The binder covered a mostly helical face of a Bacillus CdiI immunity protein domain-containing protein. Glutamates and aspartates were plentiful on this surface, alongside cysteines, tyrosines and a few uncharged polar residues.

Target sequence: MEKVKNESLEEVSNFLSCYFHQDYDSMESAYEELLNEESRQYLISLVPLLRNFINNDWTIEEKNTLIDECADGVYFPYYEISPLEWLKQVTKKIELYVNR

The starting design, an 81-residue helical minibinder: SKRLRRMIYGLKGNLLIKARKYGVKNAEELVEAAVKSEFFEKLAREVVESELRRNPDLSNHELFKYIIEEIEKIIEEKASQ

In silico complex, binder last:
């Protein structure tokens, strides 16, 4: 039970770190790389994974901390949104792509 | 290379989760040092090169999983001592 939950959290953290680490330039650039490097099947599986994390029973502060640590190339105060709200936008963008 | 460095930075999230699971103090600082270490760079390079030789079409997340599996084997071995 706990191992399965931790594996889902690891997948979220790996996604964020892979595409939004310190070499991050823009959301458009990160999105293009994601679409070029990952299969459609992975992206389809990623959407519910991200939504489950967004909606899980962690506090908002715990979620914001994890997102900020993993996506350390993103400067959230500049965008005037929380890390959690930013992740909701990222998830929606991926969902729109895979539903085409 | 840049792809390899990107994968090493992707390990950061996985390692943070593991460090916190085991109660490591200053997990963020320790994980940052670890992902910059020659040990993890060599591990990631060897796994990536070996798996891409077998299947050149592996994606980033698939290569990450192979690297993570190798790290988990190392952790499992040390935890069993």
């Amino acid at each position: 039970m706990e191992k399965v939950k931790n594996e889902s959290l690891e997948e979220v953290s790996n996604f964020l770190s892979c595409y939004f680490h310190q070499d991050y330039d823009s959301m458009e650039s990160a999105y293009e790389e994601l679409l070029n490097e990952e299969s459609r099947q992975y992206l389809i599986s990623l959407v519910p994974l991200l939504r489950n994390f967004i909606n899980n029973d962690w506090t908002i502060e715990e979620k914001n901390t994890l997102i900020d640590e993993c996506a350390d190339g993103v400067y959230f105060p500049y965008y005037e949104i929380s890390p959690l709200e930013w992740l909701k936008q990222v998830t929606k963008k991926i969902e729109l792509y895979v539903n085409r | 290379s840049k792809r390899l460095r990107r994968m090493i930075y992707g390990l950061k999230g996985n390692l943070l989760i593991k460090a916190r699971k085991y109660g490591v103090k200053n997990a963020e600082e320790l994980v940052e040092a670890a992902v910059k270490s020659e040990f993890f760079e060599k591990l990631a390079r060897e796994v990536v090169e070996s798996e891409l030789r077998r299947n050149p079409d592996l994606s980033n997340h698939e290569l990450f999983k192979y690297i993570i599996e190798e790290i988990e084997k190392i952790i499992e071995e040390k935890a069993s001592q």

Each candidate was made from the working design, meaning the best one found up to that point. All structures and changes in binding described here were computed, and none was checked by measurement.

## Candidate 1: I17K and K21Y

Once I17K and K21Y were introduced, the predicted interaction stayed about the same. In the binder's first helix, I17 had only grazed target S13, and K21 had no steady partner. The new side chains could not be placed reliably, so their contacts offered no explanation. The starting sequence remained the working design.

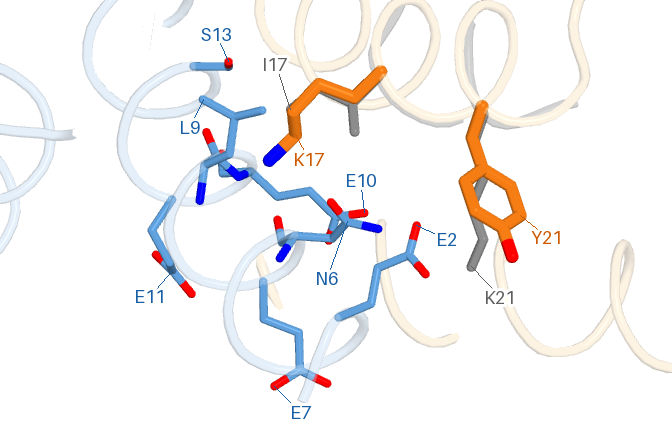
I17K and K21Y laid onto the earlier pose near target E10, E11 and S13, with old side chains in gray, new ones in orange and target residues in blue. Each close-up shows one of several predicted models, with close polar atoms joined by dashes; the discussion ignores those that don't recur across predictions.

## Candidate 2: R3L

R3L was expected to leave binding much as it was. Binder R3, early in helix 1, had formed a salt bridge with target E37. The leucine's placement was uncertain, but an uncharged side chain cannot make that bridge, which suggested it was dispensable. The substitution was not kept.

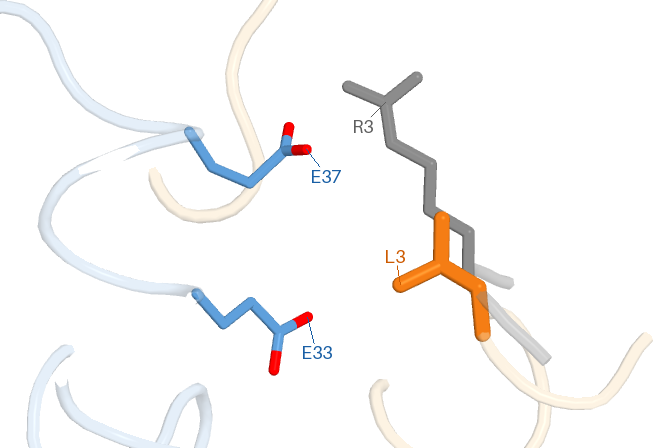
R3L beside target E33 and E37.

## Candidate 3: K18H

For the K18H variant, predicted binding stayed level with the working design. A salt bridge from helix 1 to target E10 became a hydrogen bond. Elsewhere, binder Y9 settled against target D23, and the backbone of binder G13 hydrogen-bonded to target S17. These gains may have offset the lost charge pair, and K18 was retained.

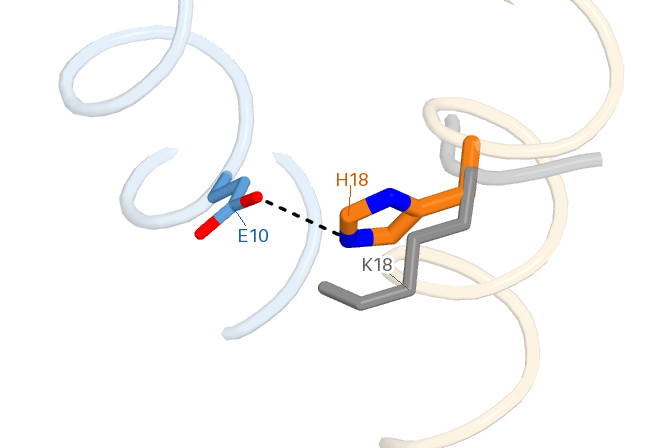
K18H with target E10.

## Candidate 4: R5K and G13N

The computed verdict on R5K with G13N was no real change. Both helix 1 positions had made only glancing contact, R5 with target D23 and G13 with target S17 and C70. The variant gave no dependable pose to interpret, and neither substitution was carried forward.

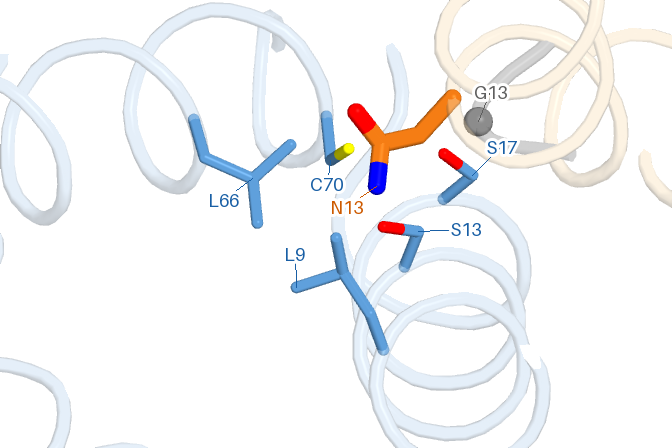
G13N laid onto the earlier pose, near target S13, S17, L66 and C70.

## Candidate 5: R3P and N60S

With R3P and N60S, modelled binding stayed put. Proline gave up the salt bridge from binder position 3 to target E37. In helix 4, where N60 had rested against that same glutamate, serine made both side-chain and backbone hydrogen bonds to it. Binder Y9 also picked up target D23. The effects may have cancelled or may each have been small, and the pair was set aside.

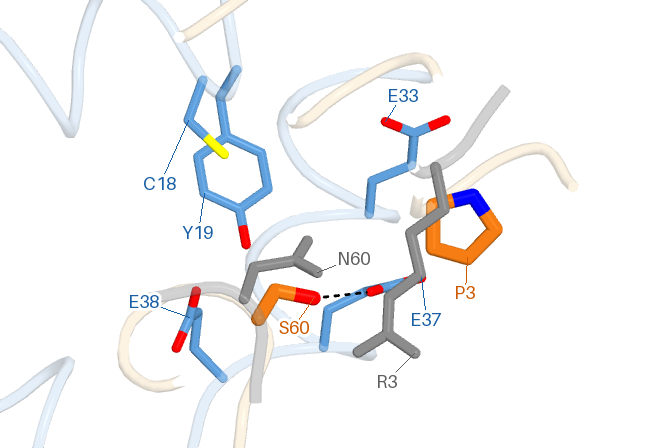
N60S and R3P with target C18, Y19, E33, E37 and E38.

## Candidate 6: Y9P and E72D

Once Y9P and E72D were in the sequence, predicted affinity was higher. In helix 1, Y9 had lain against target H21 and Q22, hydrogen-bonding to the latter, whereas the compact proline sat against H21 and D23. In helix 4, binder position 72 stayed acidic and close to the like-charged target E10.

The pose also shifted. Binder I17 came to rest on target E69 and C70, and binder E28 moved clear of E69, while the salt bridges from binder K12 to target D72 and from binder R20 to target E69 broke. Losing the bulky tyrosine may have let the helix reseat, though neither substitution was tested alone. Both entered the working design.

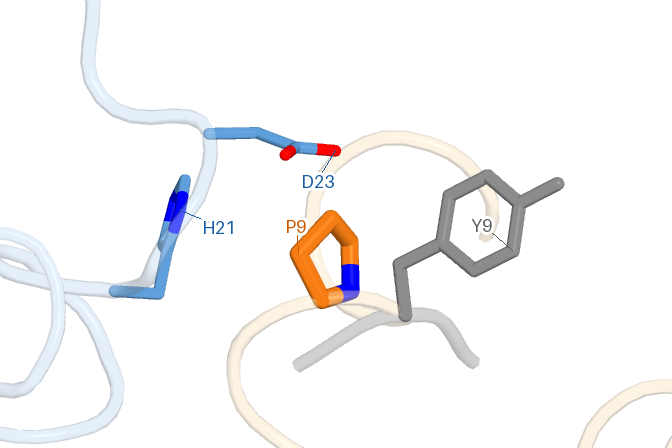
Y9P near target H21 and D23, with the old binder laid onto the new pose.

## Candidate 7: S59T

S59T was expected to improve binding by a large margin. In the loop before helix 4, serine and threonine alike hydrogen-bonded to target E38 and leaned against it, so the contacts did not explain the gain. Threonine's extra methyl group may have steadied the loop while preserving the hydroxyl. T59 joined the working design.

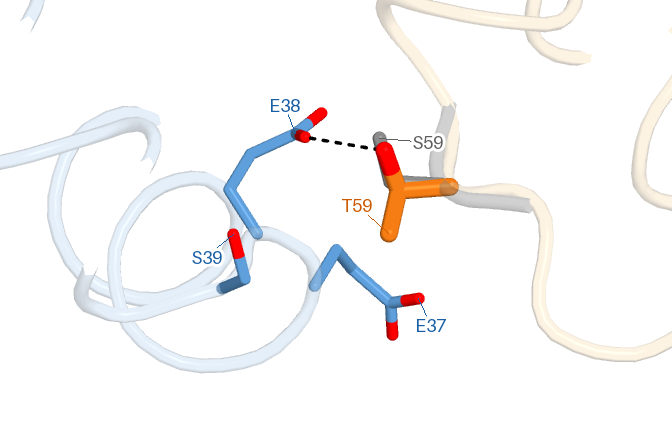
S59T beside target E37, E38 and S39.

## Candidate 8: N14V

For the N14V variant, predicted binding fell far below that of the working design. Binder N14, in helix 1, had hydrogen-bonded to the target's own N14. Valine has no polar group in its side chain and merely brushed target N14 and S17. The missing bond was the likely cost, and asparagine stayed.

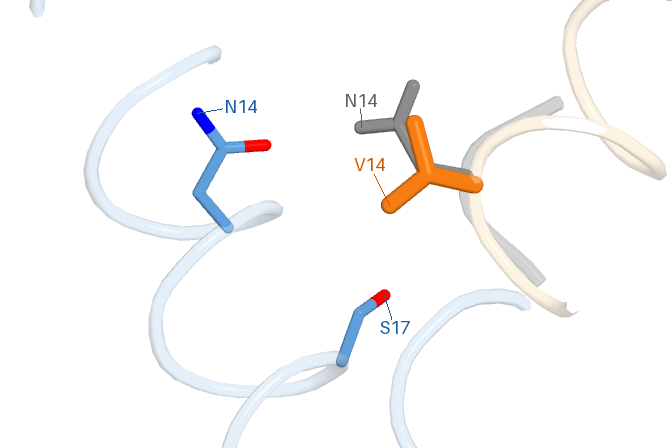
Binder N14V facing target N14 and S17.

## Candidate 9: K65A

The prediction for K65A was a large loss. Binder K65, in helix 4, had only skimmed target E11, and alanine made similarly faint contact with target N14. Such light contacts hardly accounted for the drop, but lysine's positive charge may have attracted this acidic surface from a distance. K65 was kept.

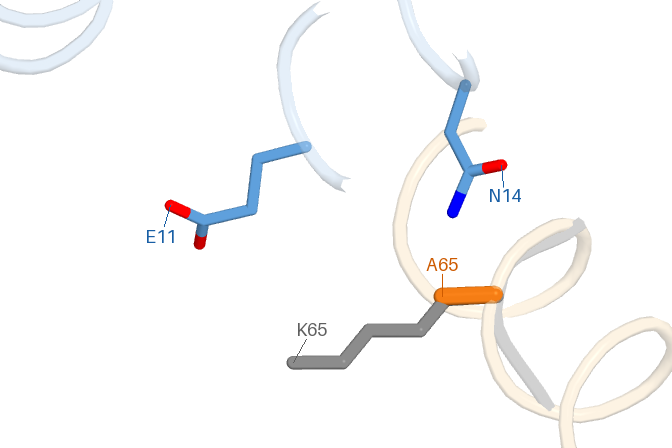
K65A near target E11 and N14.

## Candidate 10: F64N and D72N

With F64N and D72N, modelled binding went down. In helix 4, the ring of F64 had covered target N14, S17 and C18, while asparagine scarcely reached C18. D72N removed the like-charge pairing with target E10 and left no steady contact.

Other contacts rearranged: binder R6 lost its salt bridge to target E33, for instance, while binder K12 gained one to target D23. Lost aromatic packing plausibly outweighed any charge relief, but the two effects could not be separated. Both substitutions were dropped.

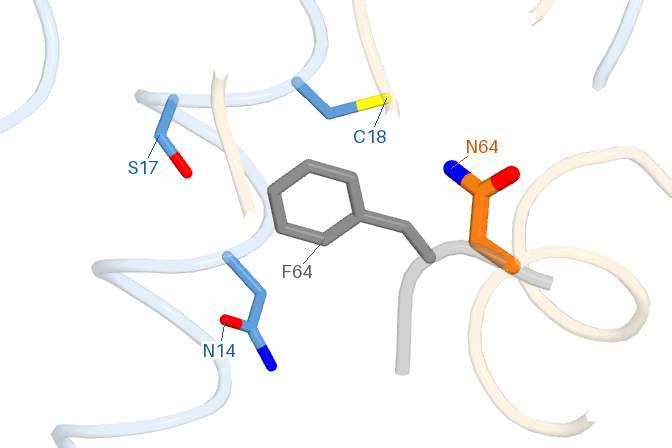
F64N with target N14, S17 and C18.

## Candidate 11: R6G

Once R6G was in place, computed affinity was far lower. From helix 1, R6 had lain along target E33, formed a salt bridge with it and hydrogen-bonded to the backbone of target C18. Glycine managed only a slight touch on target H21.

The pose shifted, parting binder P9 from target D23 and binder I17 from target E69 and C70. New polar contacts, including a bridge from binder R3 to target E37, apparently did not compensate. R6 stayed.

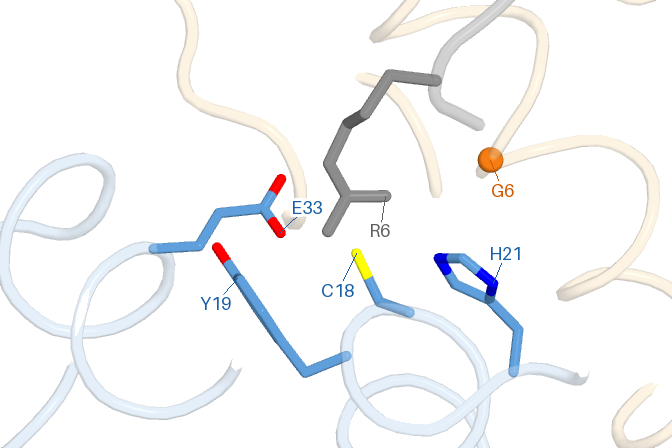
R6G among target C18, Y19, H21 and E33.

## Candidate 12: K65Q

Introducing K65Q gave lower predicted affinity. Glutamine lightly touched target E11, as lysine had, and also target N14. The loss was milder than with alanine, so a long polar side chain may have recovered part of lysine's contribution. Both neutral replacements fell short, consistent with a role for the charge, and lysine remained.

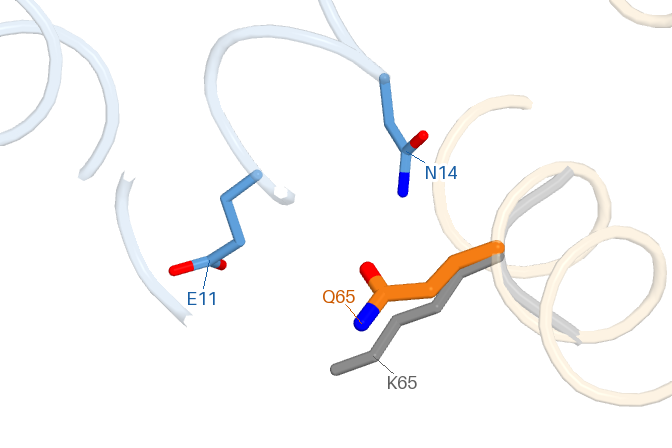
K65Q near target E11 and N14.

## Candidate 13: N60Y and I68G

Once N60Y and I68G were introduced, the modelled interaction weakened sharply. Tyrosine replaced the loose contacts of binder N60 with firmer packing against target C18, Y19 and E37, and binder R3 regained its bridge to E37. Further along helix 4, glycine lost the light contacts of I68 with target E10 and N14.

The contacts alone did not explain the result. Glycine may have destabilized the helix, or tyrosine may have crowded the interface. Neither was adopted.

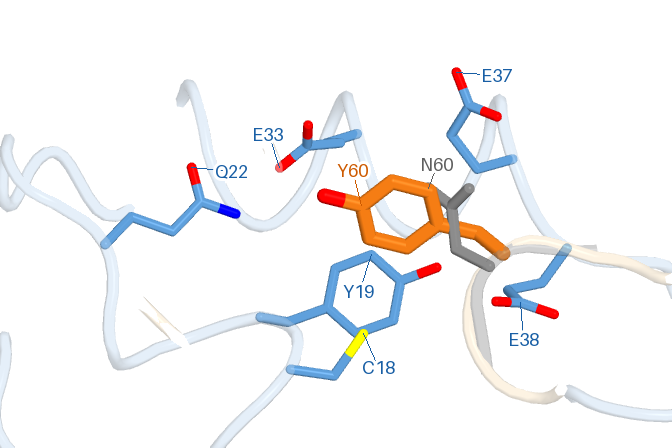
N60Y with target C18, Y19, E33, E37 and E38.

## Candidate 14: F64W

F64W was expected to weaken binding greatly. Phenylalanine had fitted over target N14, S17 and C18, but no reliable placement emerged for tryptophan. Its larger ring system may have been too much for the space, although the uncertain structure left that a guess. The working design kept F64.

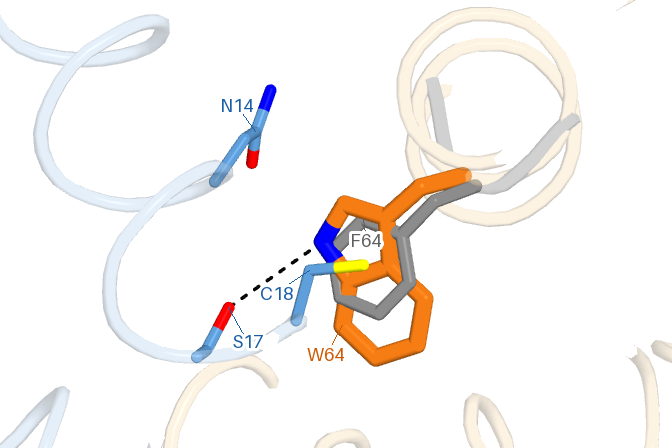
F64W beside target N14, S17 and C18.

## Candidate 15: R6L

For the R6L variant, binding was predicted to drop far below the working design's. Leucine lay against target H21 and made a backbone hydrogen bond to it, but lost arginine's links to target E33 and C18. At target E69, a salt bridge from binder R20 replaced the packing of binder I17. Together with R6G, this suggested that position 6 depended on arginine's reach, charge and hydrogen bonding. Leucine was discarded.

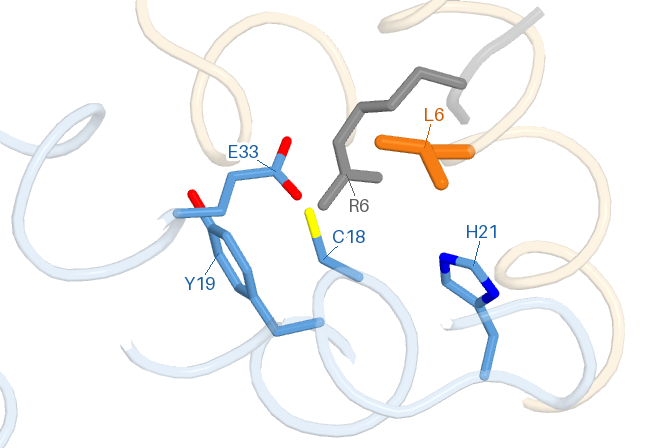
R6L among target C18, Y19, H21 and E33.

## Candidate 16: N14T

The computed call for N14T was a large loss. The binder's hydrogen bond to target N14 disappeared, leaving only a faint contact with target S17. Threonine is polar, but it is branched like valine, and its hydroxyl probably could not reach as far as asparagine's amide. The substitution was not kept.

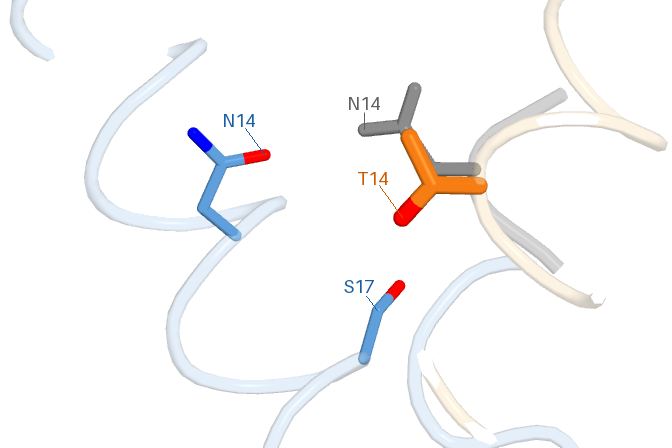
Binder N14T facing target N14 and S17.

## Candidate 17: H61I

With H61I, predicted binding went up. In helix 4, histidine had nestled against target E38 and Y42, hydrogen-bonding to E38 through both side chain and backbone. Isoleucine gave up the side-chain bond, kept the rest and extended the packing to target N14 and C18. Broader nonpolar coverage seemed to be worth more here than the lost bond, and I61 entered the working design.

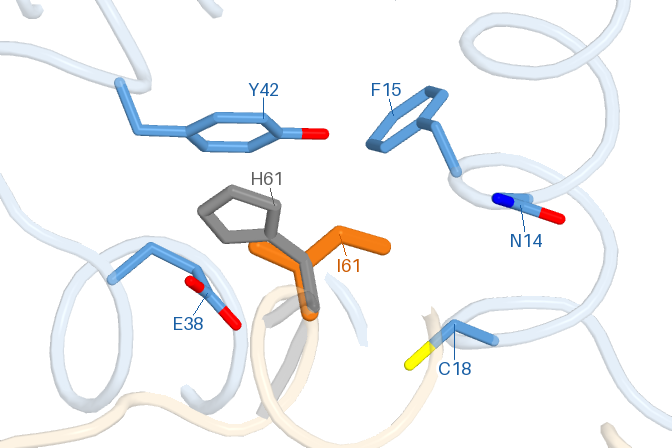
H61I with target N14, F15, C18, E38 and Y42.

## Candidate 18: N14V alongside I61

Once N14V was in the updated sequence, predicted affinity was lower. Valine again lost the hydrogen bond to target N14 and only grazed target S17. Binder R6 also lost its bond to the backbone of target C18. The penalty was less severe than before, but the amide still appeared to matter, and asparagine was retained.

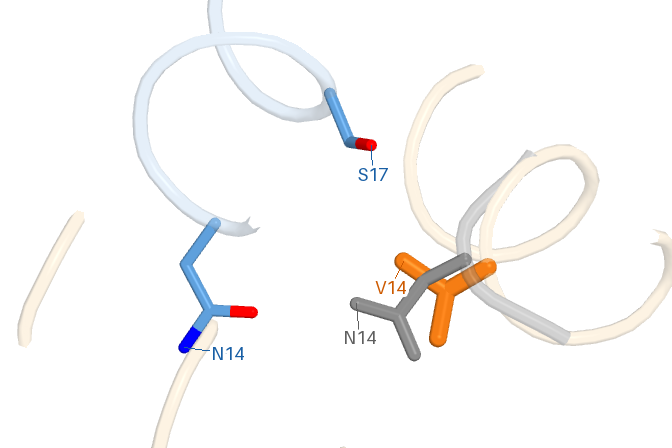
Binder N14V in the I61 design, near target N14 and S17.

## What this target wants from a binder

The best design overall was candidate 17, which carried Y9P, S59T, H61I and E72D. It was predicted to bind far better than the starting design, and its interface was modelled with confidence.

Final sequence: SKRLRRMIPGLKGNLLIKARKYGVKNAEELVEAAVKSEFFEKLAREVVESELRRNPDLTNIELFKYIIEEIDKIIEEKASQ

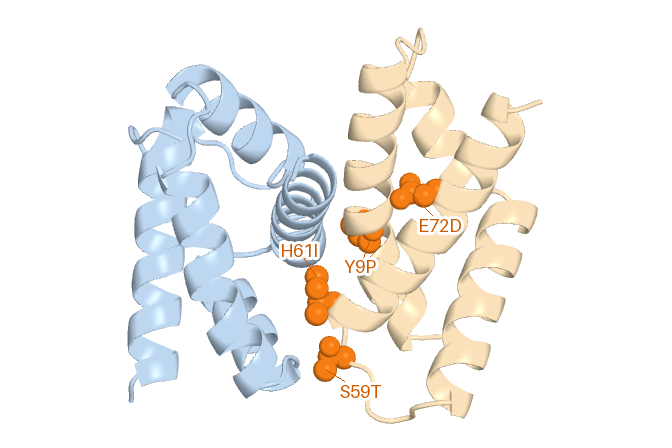
The final complex, with the target in pale blue, the binder in pale orange and the side chains that differ from the start as orange spheres.

On helix 1, the predictions favored specific polar side chains: arginine at position 6 to reach target E33 and the C18 backbone, and asparagine at 14 to hydrogen-bond with target N14. Binder P9 sat against target H21 and D23, and binder I17 against target E69 and C70. Proline's benefit, however, was never separated from that of E72D.

On helix 4 and the preceding loop, they favored threonine at 59 against target E38, isoleucine at 61 spanning target N14, C18, E38 and Y42, and phenylalanine at 64 over target N14, S17 and C18. Even this acidic surface seemed to reward well-fitted nonpolar side chains around C18. Lysine was preferred at binder position 65 despite its slight contact, yet salt bridges were not equally valuable, since those from binder R3 and K18 appeared expendable in the starting pose.

The predictions argued against glycine or leucine at binder position 6, short branched residues at 14, tryptophan at 64 and neutral replacements at 65. They also disfavored F64N with D72N and N60Y with I68G, though only as pairs.